# Minibinder contacts on the Manduca sexta 27 kDa hemolymph glycoprotein

The site on the 27 kDa hemolymph glycoprotein of Manduca sexta posed a mixed chemical problem: its helices presented nonpolar side chains that needed cover alongside charged ones that needed water or a partner. All structures and binding outcomes here were computed, and none were measured.

Target sequence: QEIDLSDQRREQYRNMLAAQCRKMGAEDKVKDVESSVRNFVECLRGIVDPQAIKKEIEEAKPKGELDEVFKKYCAKAPVLKTCISSLLDGVRPCVDKVAIDHYGPLLNTTNQLIDFVCYKDGERIALFIAHGGSECFKNSTEDLKKCAEEMKNSFPSVEAAKAMSLPDKCGKFDDLTTCMVTSLEKCENPTPANMAESLLKFIRKDSPCNAAVPKD

Starting minibinder, 93 residues: MTEKEKELLRYVKSLYFFHRIWQWIADSARLDAAEPGDDDPESDFNPLLKISSSDVLFILIAHLHILRYPDGNKVSKGDDYLRQVMEEDAAAQ

In silico complex, binder last:
């Protein structure tokens, strides 16, 4: 009896969820949490039809009208923020309390990233796409993987690990961001790399790495 | 392990759980939106999911959250825990 590949993949996610909920003592909540995941997908579909937006982008790109497309979708950012908040609420039964206690910072960072992407009514993301941003990231995939792998592997083994100072940890983050930007700078158009650098600096600003520097 | 180290490990496991939920959402959205030729894993409309693998972005974001964890500068093993959690998941699959 043959099983559809999409059904098999969905079952793997359900098994992952069941294992997580069991660890949290909430195996009876698996169906509720799964419903929250489905509700999030439905929430996204209320904001954007993937086929429609793909067509809109293809038609707008040669005309230089991408800003009008993303203005429309970025106007829906408050709904997206609500979708995300509802998802976090819906998965709580199977989330460790230590992470629930940090929902505030997690949501704040996520909302700030949405606002960054939708800056000036979507002008930022429109410029990214117009200058080949998707193609640049696609062509840099292997370099970006190497950057992430070097970061993951750059710390000593558990036995050799010592307390790293905050400046040392910040240095490792900065090495990662430099590796990623340098990889993207190989693309013919420099705009995607410049925008990625701006995003990474924005993320860094909301971390302890800037806490020791008074200002600004 | 100290209590702070135990809390940090639990936090890193939770970040990885959120990563798995995100993967589920992305696969569901991709599968439900499929058209002829849409099985390209590098689709333009999902750049966060298409940078080589979702793991690239996860590693960046997890590192930032580990740095932001309370008393994180006194707990040096956060990135080792990230490696540990990802390796354990790969072995379980």
């Amino acid at each position: 009896q043959e099983i559809d590949l999409s059904d098999q993949r969905r079952e793997q996610y359900r098994n992952m969820l069941a294992a997580q909920c069991r660890k949290m003592g909430a195996e009876d909540k698996v169906k509720d949490v799964e419903s929250s995941v489905r509700n999030f997908v439905e929430c996204l579909r209320g904001i954007v039809d993937p086929q429609a937006i793909k067509k809109e982008i293809e038609e707008a790109k040669p005309k230089g009208e991408l800003d009008e497309v993303f203005k429309k979708y970025c106007a829906k950012a408050p709904v997206l923020k609500t979708c995300i908040s509802s998802l976090l609420d819906g998965v709580r039964p199977c989330v460790d309390k230590v992470a629930i206690d940090h929902y505030g910072p997690l949501l704040n960072t996520t909302n700030q990233l949405i606002d960054f992407v939708c800056y000036k009514d979507g002008e930022r993301i429109a410029l990214f796409i117009a200058h080949g941003g998707s193609e640049c990231f696609k062509n840099s995939t292997e370099d970006l993987k190497k950057c992430a792998e070097e970061m993951k592997n750059s710390f000593p083994s558990v036995e050799a690990a010592k307390a790293m100072s905050l400046p040392d940890k910040c240095g490792k983050f900065d090495d990662l961001t430099t590796c990623m930007v340098t990889s993207l700078e190989k693309c013919e158009n420099p705009t995607p790399a410049n925008m990625a650098e701006s995003l990474l600096k924005f993320i860094r600003k909301d971390s302890p790495c800037n806490a020791a520097v008074p200002k600004d | 392990m100290t209590e702070k180290e135990k809390e940090l490990l639990r936090y890193v496991k939770s970040l990885y759980f959120f990563h798995r939920i995100w993967q589920w959402i992305a696969d569901s959205a991709r599968l439900d939106a499929a058209e002829p030729g849409d099985d390209d894993p590098e689709s333009d409309f999902n750049p966060l999911l298409k940078i080589s693998s979702s793991d690239v972005l996860f590693i960046l974001i997890a590192h930032l959250h580990i740095l932001r964890y309370p008393d994180g500068n006194k707990v040096s093993k956060g990135d080792d825990y990230l490696r540990q959690v990802m390796e354990e998941d790969a072995a379980a699959q």

Each candidate was built from and compared with the reference, the best design up to that point. Changes always denote binder residues.

## Helix 3 and its surroundings

Per the model, Val56Phe/Ile61Tyr/Pro70Arg/Met86Asp impaired recognition of the target. Binder Phe56 reached target Met180, Tyr61 hydrogen-bonded to target Thr110, and Arg70 traded packing against target His102 for a salt bridge with Asp206. Position 86 lost target Lys152. The pose shifted, suggesting that the larger side chains did not fit the original arrangement.

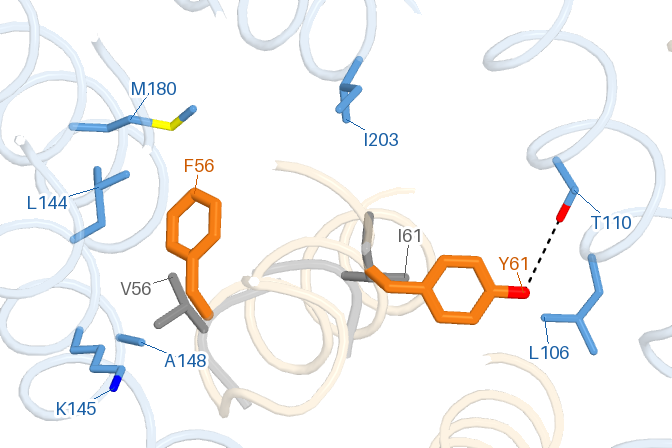
Val56Phe and Ile61Tyr near target Thr110, Leu144 and Met180, with old side chains gray, new ones orange and target residues blue. Here and below, any dashes link polar atoms that lie close in one sampled model; the text counts only contacts that most of the models share.

For Leu60Ala/Arg83Phe, the prediction was reduced binding. Binder Leu60 had rested against target Phe173, Leu176 and Leu200, which alanine hardly reached. Binder Phe83 met target Lys152 but gave up arginine's hydrogen bond to the backbone of target Phe155. The two losses may have mattered in combination.

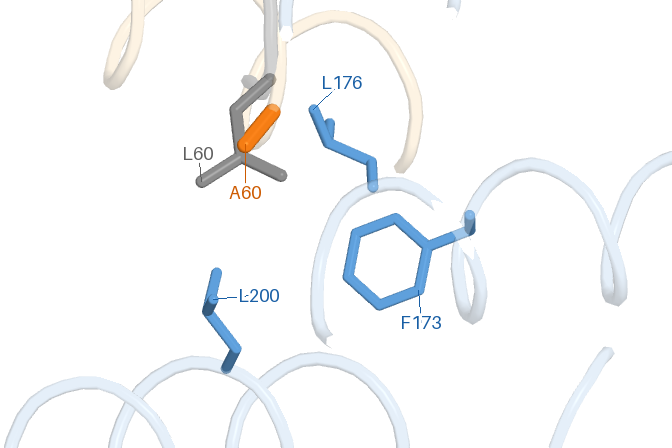
Leu60Ala beside target Phe173, Leu176 and Leu200.

The computed outcome of Ala34Ser/Tyr69Thr/Ser76Leu/Asp80Ile was probably a loss of binding. Binder Leu76 and Ile80 spread across target residues between Phe155 and Lys169, while Ser34 had no lasting partner. Threonine at binder position 69 lost the tyrosine's packing against target Val98 and His102, which may have outweighed the additions.

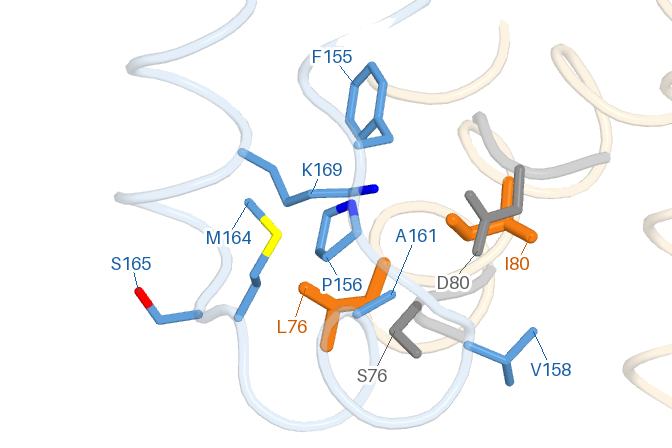
Ser76Leu and Asp80Ile near target Phe155, Val158, Met164 and Lys169.

The predicted effect of Pro70Glu/Lys77Gly was strongly favorable, and this candidate replaced the starting design as the reference. Binder position 70 left target His102 to form a salt bridge with target Lys169. Glycine at 77 removed a lysine that had only grazed target Val158, and binder Glu5 gained a salt bridge with target Lys162. A more negative surface plausibly suited these two target lysines, although neither change was tested alone.

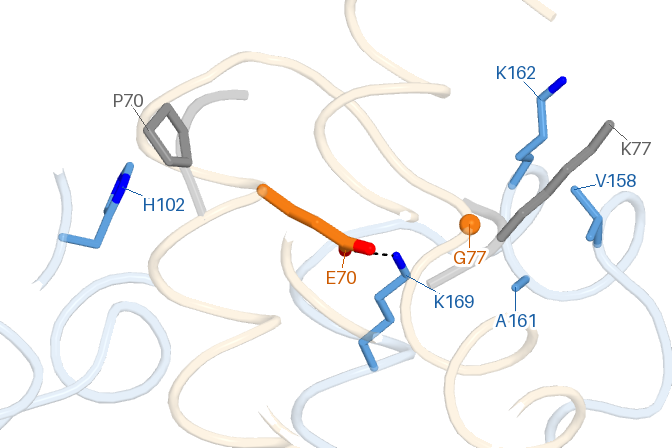
Pro70Glu and Lys77Gly with target His102, Val158, Lys162 and Lys169.

## The flanks along helices 1, 2 and 4

His19Tyr/Phe45Leu was modelled as roughly neutral. Neither residue at binder position 19 held a steady target contact. Binder Leu45 settled against target Ile53 and Ile57, whereas the reference's phenylalanine had no stable partner, but this nonpolar match brought no evident advantage.

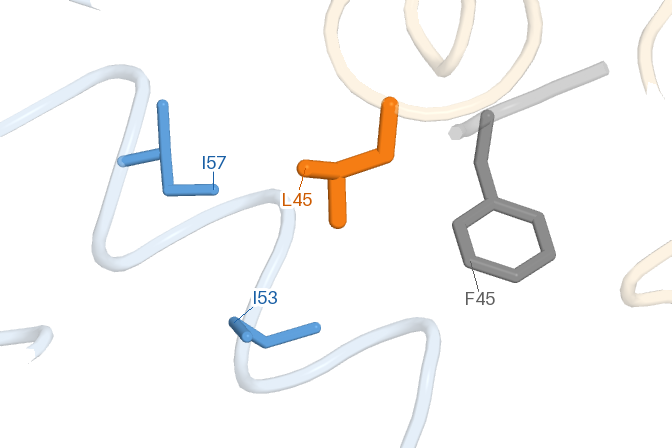
Phe45Leu near target Ile53 and Ile57, with the old binder laid onto the new pose.

In silico, the affinity of Leu48Phe/Arg83Phe was on par with the reference. Binder position 48 went from brushing target Phe128, Ile129 and Ser134 to lying against Arg9, Gln12 and Tyr13. Binder Phe83 exchanged hydrogen bonds to the target backbone for added packing with Met151 and Phe155, possibly an even trade.

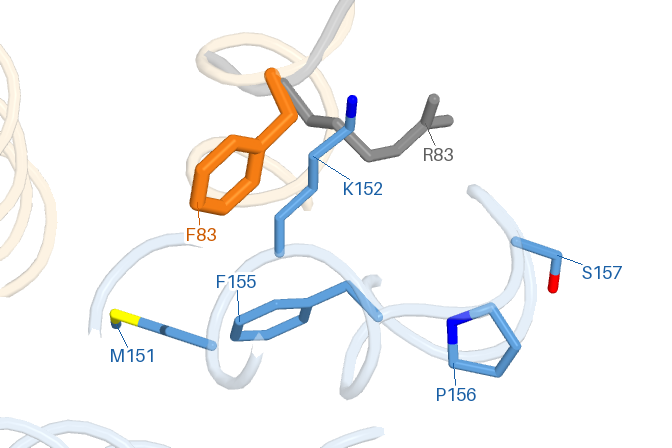
Arg83Phe beside target Met151, Lys152, Phe155 and Pro156.

Per the model, Phe18Leu/Ser28Glu/Leu48Phe left recognition about the same. Binder Phe18 had covered target Leu88, Val95, Ala99, Tyr103 and Leu106, a patch that leucine only skimmed. Binder Glu28 paired with target Arg10, and Phe48 this time lay against target Ile125, Phe128 and Ile129. Gains and losses may have cancelled.

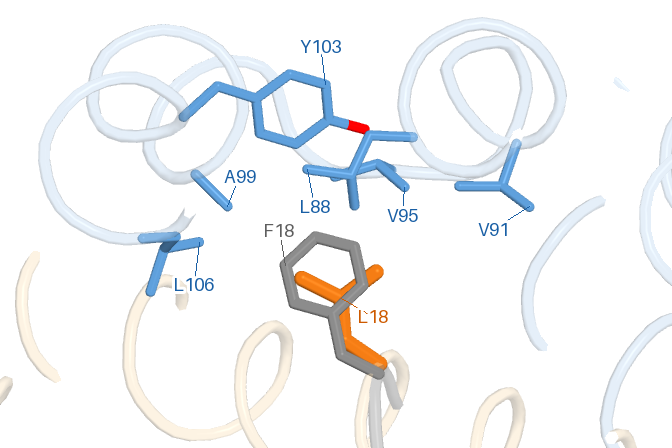
Phe18Leu among target Leu88, Val95, Ala99, Tyr103 and Leu106.

## The nonpolar patch opposite helix 3

For Glu35Asp/Ile59Asp/Leu60Val/His63Phe, the prediction was little effect on binding. Binder Asp59 replaced nonpolar packing with a salt bridge to target Lys152, and Asp35 lost a faint contact with target Gln51. Binder Val60 still reached target Phe173 and Leu200, while Phe63 added target Lys169 and Phe173. The patch apparently tolerated this redistribution of bulk.

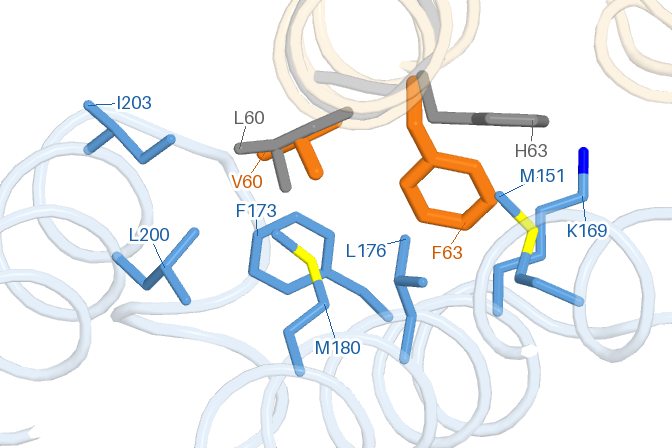
Leu60Val and His63Phe with target Met151, Lys169, Phe173 and Leu200.

The computed outcome of Arg20Tyr/Leu60Trp was a loss of binding. Binder Trp60 kept leucine's partners, added target Met180 and Ile203, and hydrogen-bonded to target Thr177. Binder Tyr20 added target Tyr13 and a hydrogen bond to the Gln12 backbone. However, the pose moved, and binder Phe17 and Phe18 lost contacts. The larger rings may have fitted locally at the expense of helix 1's placement.

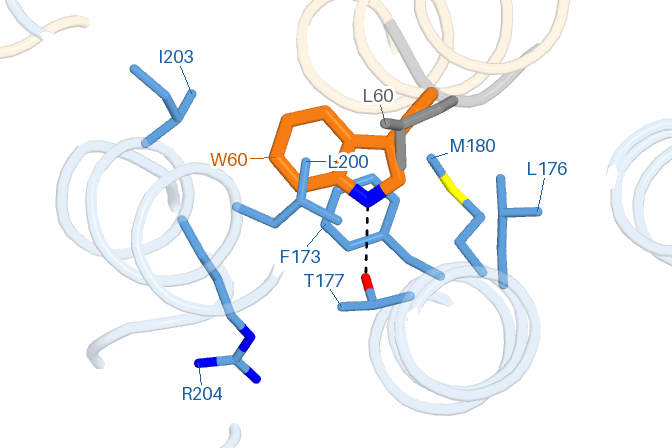
Leu60Trp among target Phe173, Thr177, Met180, Leu200 and Ile203.

## Helix 4 and the wider interface

The predicted effect of Phe45Leu/His65Leu/Asp80Ala was neutral. Binder Leu45 engaged target Ile53, Ile57 and Phe70, while Leu65 kept target Leu106 but lost Thr109. Binder Ala80 stayed against target Ser157 and Val158 without aspartate's hydrogen bonds to their backbone, suggesting that those bonds were dispensable here.

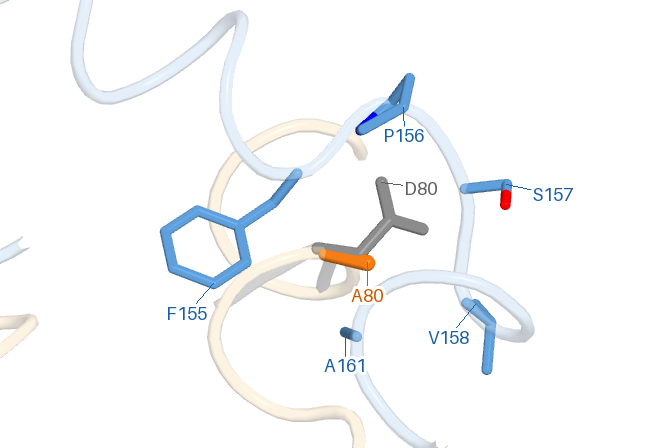
Asp80Ala beside target Phe155, Ser157 and Val158.

Phe18Leu/Pro36Gly/Leu60Ala/Asp80Ala was modelled as a slightly better binder and became the reference. Binder Leu18 and Ala60 made only glancing contact with their nonpolar patches, Ala80 kept target Val158, and position 36 had no steady partner before or after. Binder Leu15 and Phe17 picked up target Leu106 and Cys94, respectively. The contacts did not clearly explain the gain, particularly as Leu60Ala had also appeared in a poorer candidate.

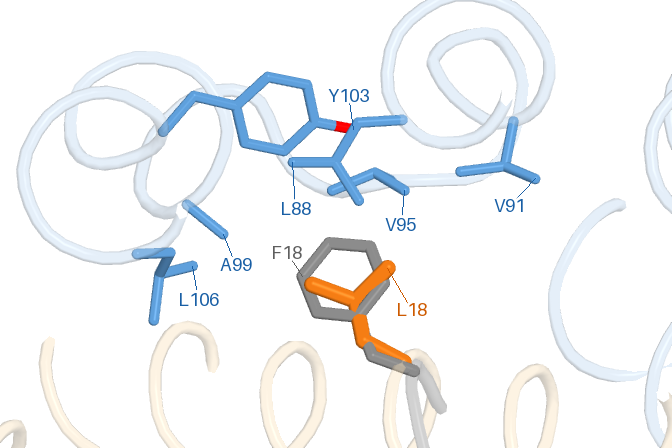
Phe18Leu with target Leu88, Val91, Val95, Tyr103 and Leu106.

In silico, Asp79Met/Arg83Phe roughly matched the new reference in affinity. Binder Met79 leaned on target Phe155, as aspartate had. Binder Phe83 lost a hydrogen bond to target Asn153 and gained packing with Met151 and Phe155, again exchanging polar for nonpolar contact without apparent benefit.

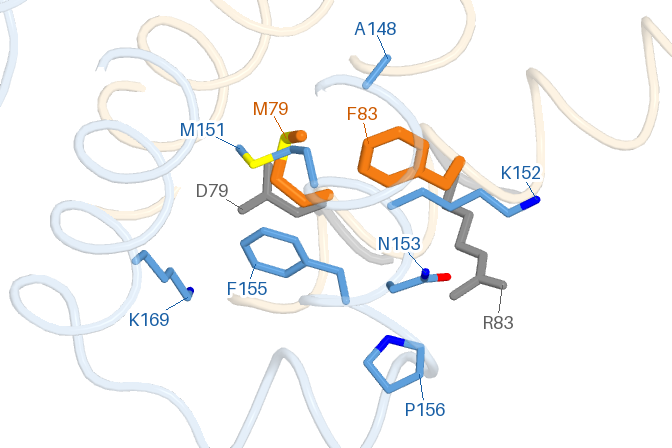
Asp79Met and Arg83Phe near target Met151, Lys152, Asn153 and Phe155.

Per the model, Ile59Leu/Arg83Gln left recognition essentially intact. Binder Leu59 retained isoleucine's contacts with target Ala148, Met151 and Lys152. Binder Gln83 lost the hydrogen bond to target Asn153 and only brushed the surface, suggesting that arginine contributed little in this reference.

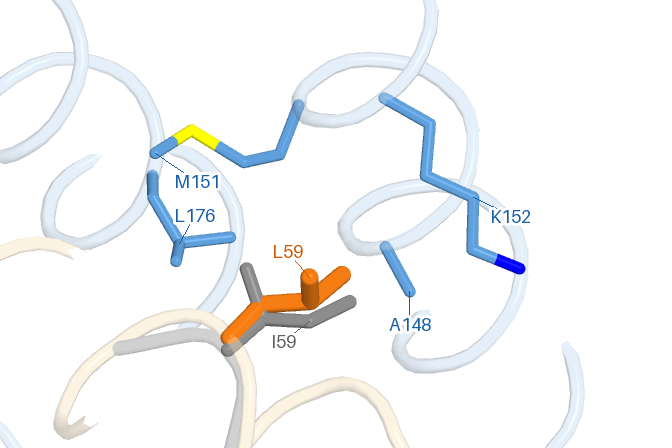
Ile59Leu beside target Ala148, Met151, Lys152 and Leu176.

For Glu42Asp/Pro47Met/Asp79Met, the prediction was enhanced binding, and all three changes were kept. Binder Glu42 had scarcely touched target Lys138, whereas the shorter aspartate formed a salt bridge with it. Binder Met47 extended proline's contact with target Ser134 to Phe137 and Lys138, and Met79 stayed on target Phe155. Charge pairing and packing around target Lys138 offered a plausible explanation, though no change was isolated.

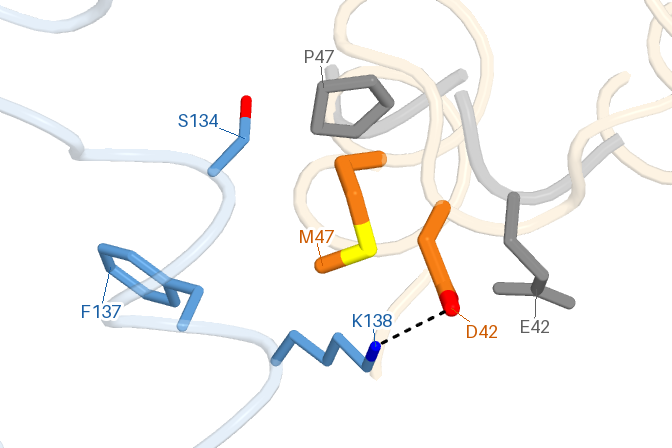
Glu42Asp and Pro47Met with target Ser134, Phe137 and Lys138.

## The interface as a whole

That last candidate was the best overall and was predicted to bind far better than the start. It carried Phe18Leu/Pro36Gly/Glu42Asp/Pro47Met/Leu60Ala/Pro70Glu/Lys77Gly/Asp79Met/Asp80Ala.

Final sequence: MTEKEKELLRYVKSLYFLHRIWQWIADSARLDAAEGGDDDPDSDFNMLLKISSSDVLFIAIAHLHILRYEDGNKVSGGMAYLRQVMEEDAAAQ

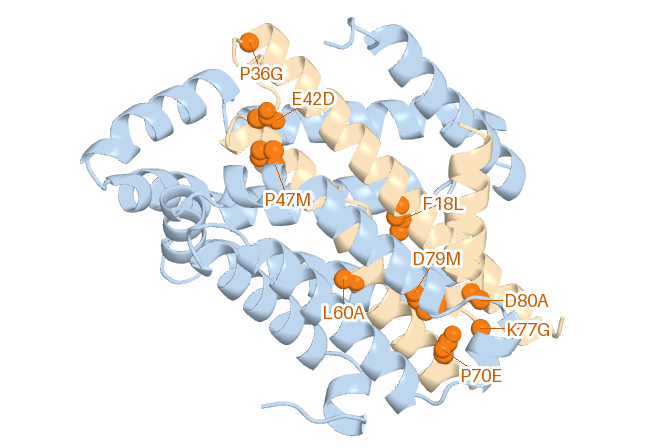
The whole final complex, with the target pale blue, the binder pale orange and side chains that differ from the start as orange spheres.

The predictions favored a broad nonpolar interface edged with acidic side chains. Binder Tyr11, Phe17, Trp24 and Tyr69 supplied aromatic packing, Ile21, Ile25, Ile59 and Leu64 supplied aliphatic contact, and Arg10 and Arg68 paired with target Asp96 and Asp206. Most of these positions were never varied. The clearest predicted gains came with carboxylates facing target lysines: binder Glu70 opposite Lys169, together with glycine at 77, and binder Asp42 opposite Lys138, together with methionines at 47 and 79.

Smaller side chains were acceptable at binder positions 18, 60 and 80 in some combinations, and extra packing at 45, 48 or 83 brought no evident gain. The predictions argued against bulky combinations that shifted the pose, such as those containing Phe56 or Trp60, and more tentatively against giving up the aromatic ring at binder position 69.